The target is a bacterial NADAR family protein: MVDNVAELAERAARGERFKYLYFYGHRPRRDGAIGKGCLSQWWPAPFEVEGVEYATAEHWMMARKARLFGDEEAEQRAVAARHPRQAKAAGRSVQGFDPSVWERERFGIVVEGSLRKFGQHGELREYLLGTNSRVLVEASPLDRVWGVGLAADDARVRDPSQWRGENLLGFALMEARTRLLTRTGTLT

The starting design is a 65-residue minibinder: MSEEIRRKIEDFKKNLSPEEKEILDYVIKQITPEEWEAFDRMGLDGEQLVDKLLSLDDPRYKKRR

Modelled complex:
Amino acid sequence: MVDNVAELAERAARGERFKYLYFYGHRPRRDGAIGKGCLSQWWPAPFEVEGVEYATAEHWMMARKARLFGDEEAEQRAVAARHPRQAKAAGRSVQGFDPSVWERERFGIVVEGSLRKFGQHGELREYLLGTNSRVLVEASPLDRVWGVGLAADDARVRDPSQWRGENLLGFALMEARTRLLTRTGTLT
Amino acid sequence: MSEEIRRKIEDFKKNLSPEEKEILDYVIKQITPEEWEAFDRMGLDGEQLVDKLLSLDDPRYKKRR
């Protein structure tokens, strides 16, 4: 499994063929079926970890950011937020924040949140597993951390060597997908 | 930034806290014309636009405090 842009670009340059799924935003399908929107950290899918409910993966990420730096008040604000926008605001307010620690830890935090989110909702689990071996790509023109810094209609998005971002969300979702396949029925 | 996007952002901005407005204004100043054009083509509504702008993690969007 590919887990970063450099490896993906190198293997593609050597002739390995990859299939891609480009996603952006949390917009539901018009017919109400589960679609790409469920891949967003902002998709409303409550999940529980160690007795605490997180309304979205964003709530989880911001609560764990707060916990990482020992800011219990920000953690509680993130958990209790009514909207992921307020959870993000709680994460911005974290006292003792160290960017290098966050940069080191955020990928694993998002993998764990994704594993719990997709593991606890049968329709979401089916969607994520149904992406098979596709490389999941957040096609966000503004987001060079979680996405690739290119919109889906940009021809450069088809070539990983031209991506402008790390696609951390895409790779975290792929890692969660792999763990769901190898640990089927063991998630709690 | 197109006038349509500006209007959508300003309409939704009324729903934001003072802190959120300050962050949004700062983020908007960091976005290049080319990035705005790409973002404009996505056809997002005001809430989607503002929510994305407020969610960005890259250091270039962070105001020092």

On one side of the site, a target helix presents Arg85, Lys88 and Arg92. On the other, a target loop runs from Pro141 to Trp146, with the aromatic Tyr24 and Trp42 also within the binder's reach. The binder sets its first two helices against the basic side and its third against the loop, while its fourth helix and tail touch both. Structures and outcomes alike are computed, with each effect judged from a predicted interface and nothing measured in the lab.

## Variant 1: E20L

E20L, in the binder's second helix, is predicted to strengthen binding. Glu20 only grazes the target's Arg85 and Gln86, whereas leucine rests against both, probably by covering the nonpolar stems of their side chains. Nearby, binder Glu19 gains a salt bridge to target Arg77 and binder Ile23 meets target Ala89, although some contact with the target loop is lost. The change is carried forward.

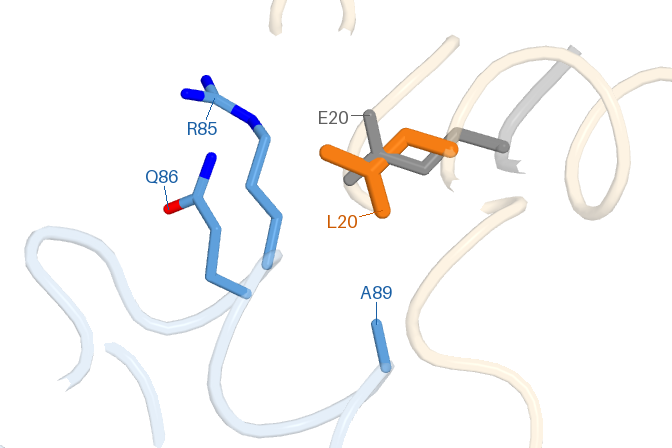
E20L beside target Arg85, Gln86 and Ala89, with the old side chain in gray, the new one in orange and target residues in blue. The close-ups each come from a single predicted structure, whose polar contacts are dashed; some don't hold up in repeat predictions, and the text doesn't count them.

## Variant 2: D51A

With D51A, in the fourth helix, the modelled interface deteriorates sharply. Asp51 lies against target Trp42 and forms a salt bridge with target Arg85. The alanine variant cannot be placed reliably, so its contacts are unknown, but losing that charge pair is a likely cause. Asp51 stays.

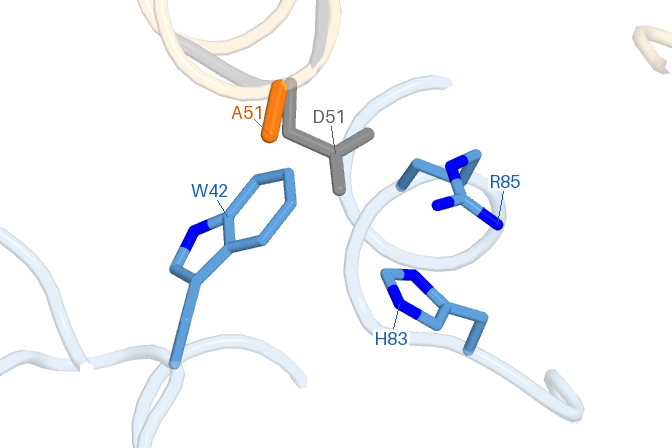
D51A laid onto the earlier design's pose, near target Trp42, His83 and Arg85.

## Variant 3: L54Y

L54Y, also in the fourth helix, brings a large predicted loss. Leu54 touches target Arg85, and its backbone hydrogen-bonds to target Arg92. Tyrosine keeps the first contact and reaches target Trp42, but the Arg92 bond disappears, as does the one from binder Ser55 to target Lys88. The bulky ring may push this stretch of backbone out of position.

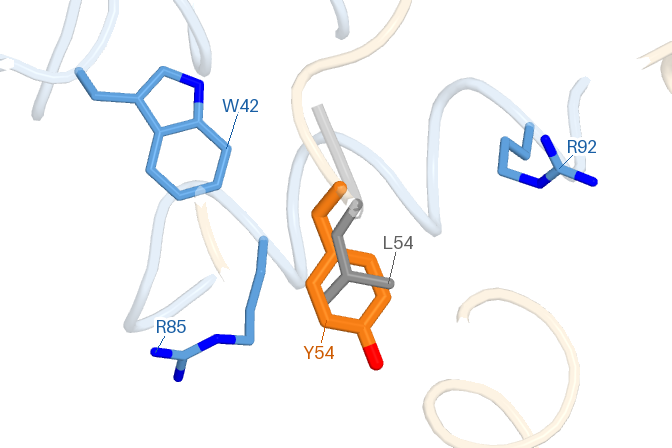
L54Y with target Trp42, Arg85 and Arg92.

## Variant 4: S55K

At the end of the same helix, S55K is computed to be highly unfavorable. Ser55 sits against target Trp42 with its backbone bonded to target Lys88, and the lysine variant yields no trustworthy arrangement. A long, positive side chain plausibly suffers both crowding and repulsion here.

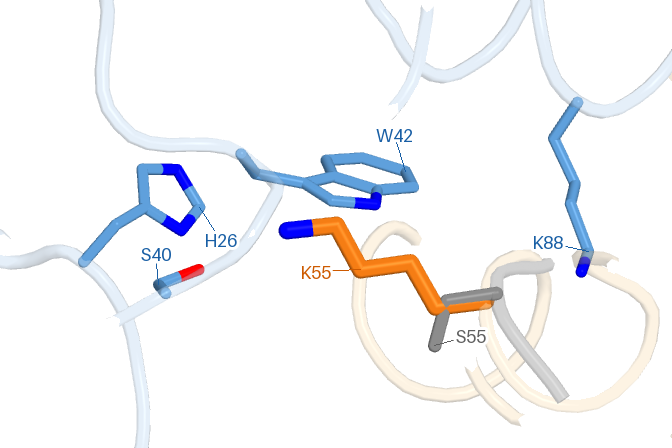
S55K laid onto the earlier design's pose, among target His26, Ser40, Trp42 and Lys88.

## Variant 5: K52M

K52M, in the fourth helix, leaves predicted binding about the same. Lys52 lies on target Tyr24, forms salt bridges with target Glu138 and Asp143, and hydrogen-bonds to target Ser140. Methionine retains only the Tyr24 contact, suggesting that the charged tip adds little overall. The change is not kept.

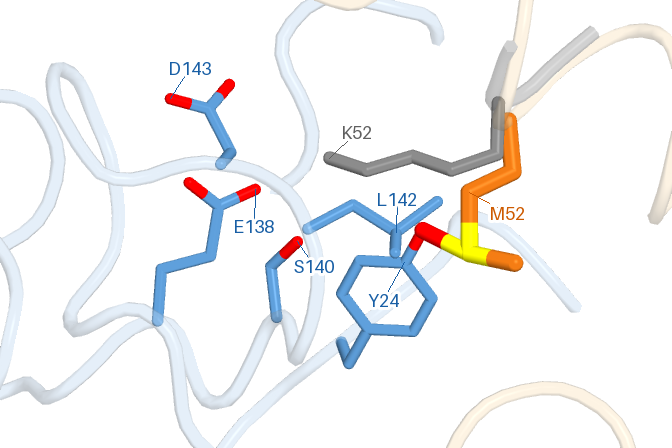
K52M with target Tyr24, Glu138, Ser140, Leu142 and Asp143.

## Variant 6: L53Q

The neighboring change L53Q is predicted to weaken binding greatly. Leu53 just brushes target Arg92 and Leu142, and glutamine makes no consistent contact. Farther away, binder Phe12, Glu19 and Leu20 lose their respective contacts with target Arg85, Arg77 and Gln86. Leucine may therefore support the binder's own core, holding its helices in place.

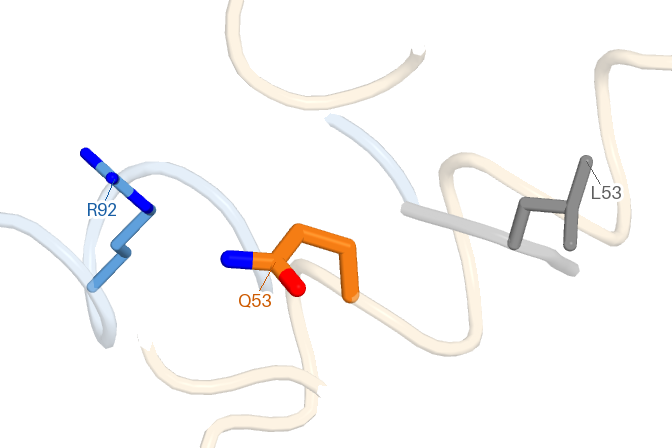
L53Q near target Arg92, with the old binder laid onto the new pose.

## Variant 7: E19Y

A large predicted loss follows E19Y, in the second helix. The change removes the carboxylate that pairs with target Arg77, and the binder no longer has a dependable placement. As at position 51, an acid facing a target arginine appears important, though tyrosine's bulk could also contribute.

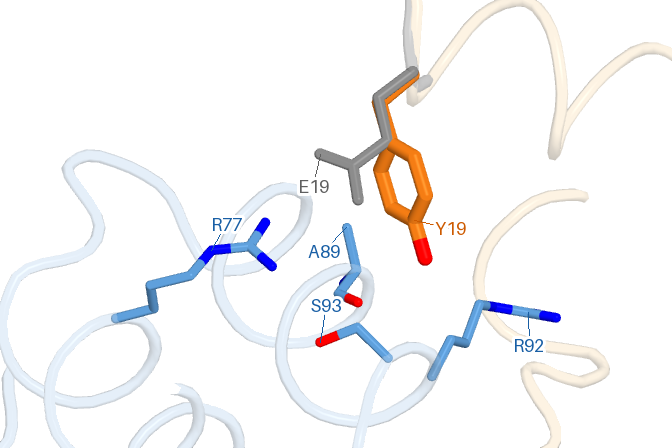
E19Y laid onto the earlier design's pose, near target Arg77, Ala89, Arg92 and Ser93.

## Variant 8: L56A

With L56A, just past the fourth helix, the modelled interface improves greatly. Like leucine, alanine touches target Leu142 and Asp143 and bonds through its backbone to target Arg92. The differences lie elsewhere: binder Asp57 gains a salt bridge to Arg92 and binder Phe39 regains target Pro141, while binder Glu35 and Lys52 lose bridges to target Arg144 and Glu138. A smaller side chain probably lets this segment settle more comfortably against the target. L56A joins E20L in the best design so far.

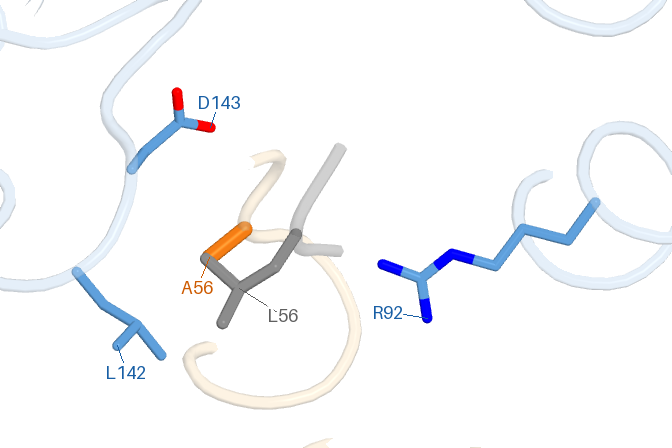
L56A with target Arg92, Leu142 and Asp143.

## Variant 9: D58N

D58N, in the tail, is computed to be roughly neutral. Asparagine keeps aspartate's contact with target Arg144 and adds a hydrogen bond to the backbone of target Leu142. Binder Ala56 and Asp57 meanwhile lose their links to target Arg92, so the effects may cancel. Asp58 is retained.

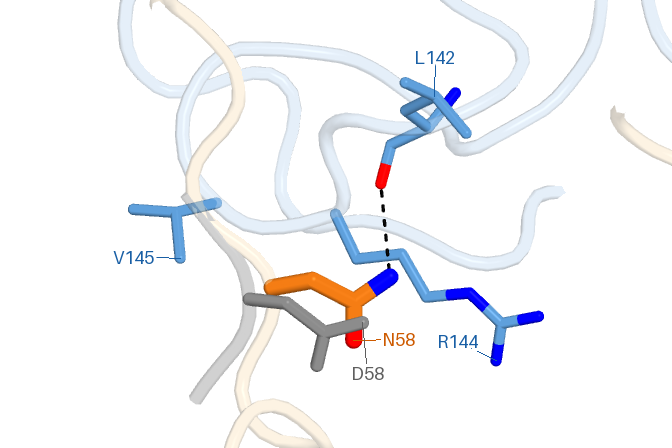
D58N with target Leu142, Arg144 and Val145.

## Variant 10: K52M alongside Ala56

Made on the design that now carries Ala56, K52M again makes no appreciable predicted difference. Lysine here touches only target Tyr24, while methionine also reaches target Pro141. Binder Ala38 loses Pro141, and binder Ala56 and Asp57 let go of target Arg92. The charge again seems dispensable, but with no gain, Lys52 stays.

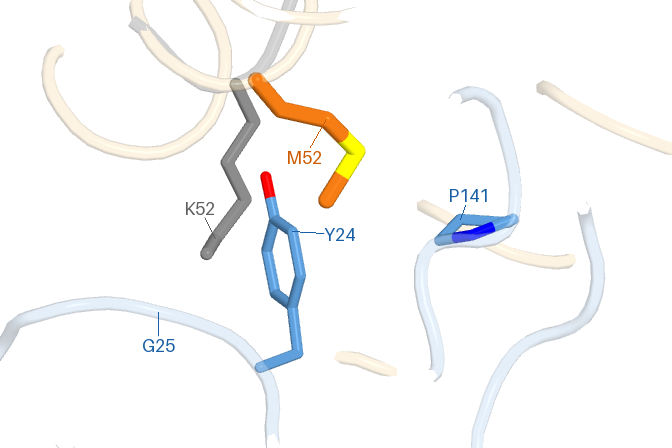
K52M with target Tyr24, Gly25 and Pro141.

## Variant 11: A38L

A38L, in the third helix, is predicted to weaken binding. Alanine touches target Pro141, and leucine extends that contact to target Ala151. However, binder Glu34 loses its salt bridges with target Arg156 and Arg164, even as it escapes the like charge of target Asp154. The added bulk may shift the helix at a cost greater than the extra packing repays.

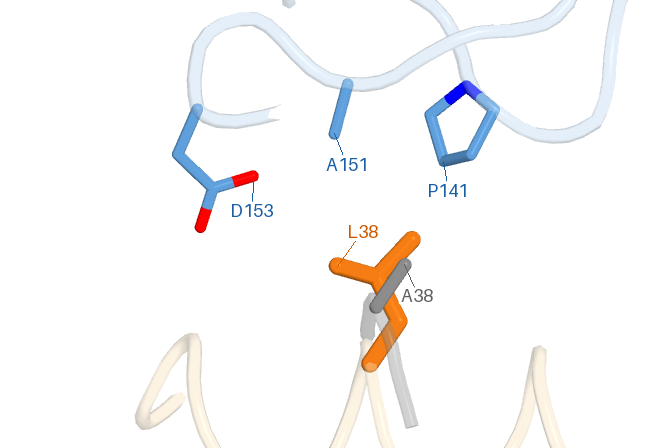
A38L with target Pro141, Ala151 and Asp153.

## Variant 12: K52V

K52V gives a predicted loss. Valine still touches target Tyr24, but binder Asp57 and Lys63 lose their links to target Arg92. Since methionine is tolerated, shape is a likelier cause than charge: valine is short, branches close to the backbone and suits a helix less well.

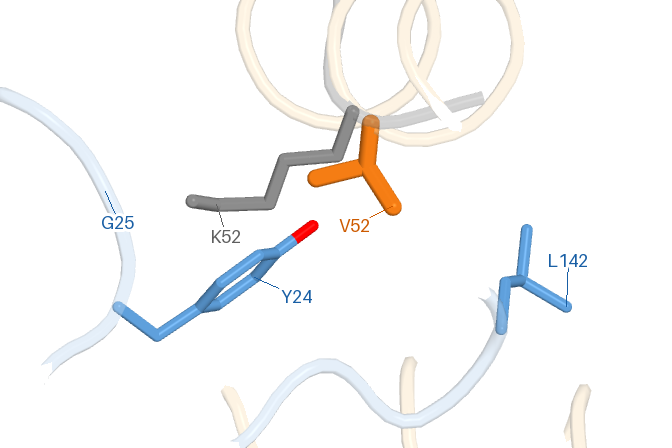
K52V with target Tyr24, Gly25 and Leu142.

## Variant 13: D51Q

D51Q is computed to be strongly unfavorable. Glutamine is polar but cannot reproduce aspartate's salt bridge to target Arg85, and no reliable binding geometry emerges. Together with D51A, this suggests that the spot beside target Trp42 calls for a compact, negative side chain.

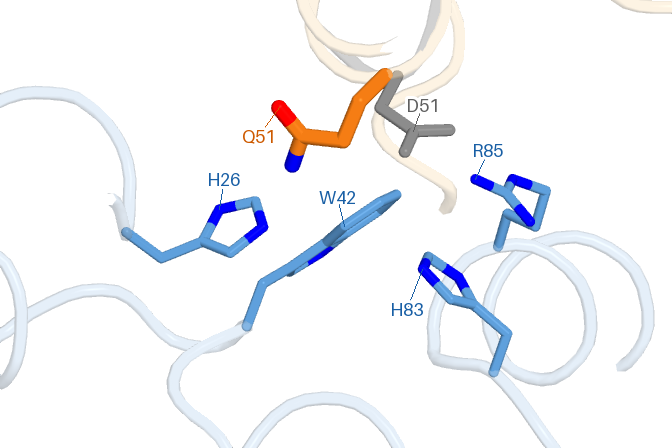
D51Q laid onto the earlier design's pose, among target His26, Trp42, His83 and Arg85.

## Variant 14: R64I

The modelled interface is about as good with R64I, near the tail's end, as without it. Arg64 sits close to the like-charged target Arg92, and isoleucine replaces that pairing with nonpolar contact. Binder Glu35 and Asp58 gain salt bridges to target Arg144, but binder Pro59 and Arg60 stop packing against it, and binder Ser55 loses its bond to target Lys88. These shifts may offset one another, and the change is not kept.

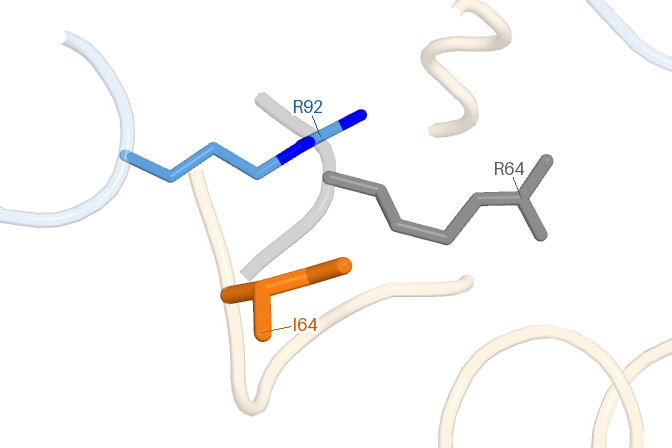
R64I near target Arg92, with the old binder laid onto the new pose.

## Variant 15: D57M

With D57M, early in the tail, the modelled interface deteriorates. Asp57 joins both sides of the site, pairing with target Lys88 and Arg92, hydrogen-bonding to target Trp146, and bonding through its backbone to target Asp143 and Arg144. Methionine merely rests against Lys88, and binder Leu54 and Ala56 lose their backbone bonds to Arg92. The carboxylate probably organizes this network, and Asp57 stays.

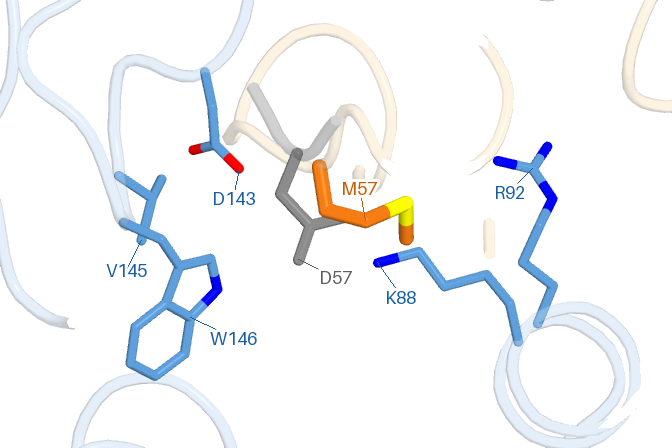
D57M with target Lys88, Arg92, Asp143, Val145 and Trp146.

## The design and the site

The best design overall is E20L+L56A, a large predicted gain over the start: MSEEIRRKIEDFKKNLSPELKEILDYVIKQITPEEWEAFDRMGLDGEQLVDKLLSADDPRYKKRR

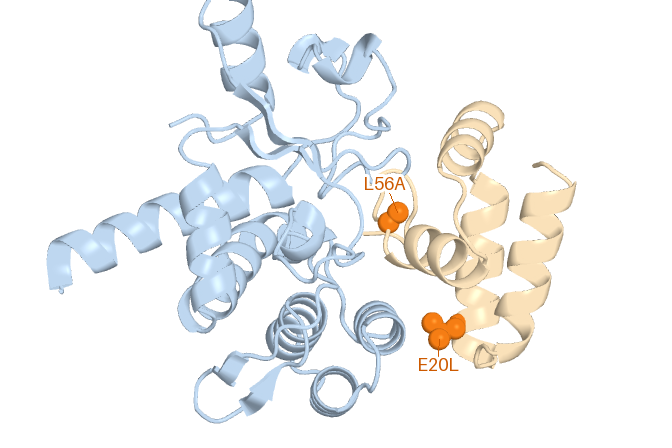
The final complex, with the target in pale blue, the binder in pale orange and the side chains from E20L+L56A as orange spheres.

The predictions favor acids facing the target's basic residues: binder Glu19 at Arg77, Asp51 at Arg85, and Asp57 at Lys88 and Arg92. They also favor leucine at binder positions 20, 53 and 54, and small side chains at 38, 55 and 56. Binder position 52 accepts lysine or methionine, both long and flexible, against target Tyr24. Binder Ile31, Phe39 and Met42 cover the target's Pro141 and Leu142 patch, though no variant tests them, and the changes tried at 58 and 64 matter little.

The changes to avoid, by these predictions, are removing any of those three acids, adding bulk at binder positions 38 or 54 to 56, making 53 polar, and placing a short, branched residue at 52. A larger side chain that reaches more of this target can still lower predicted binding, so it should be judged together with the salt bridges and backbone hydrogen bonds around it.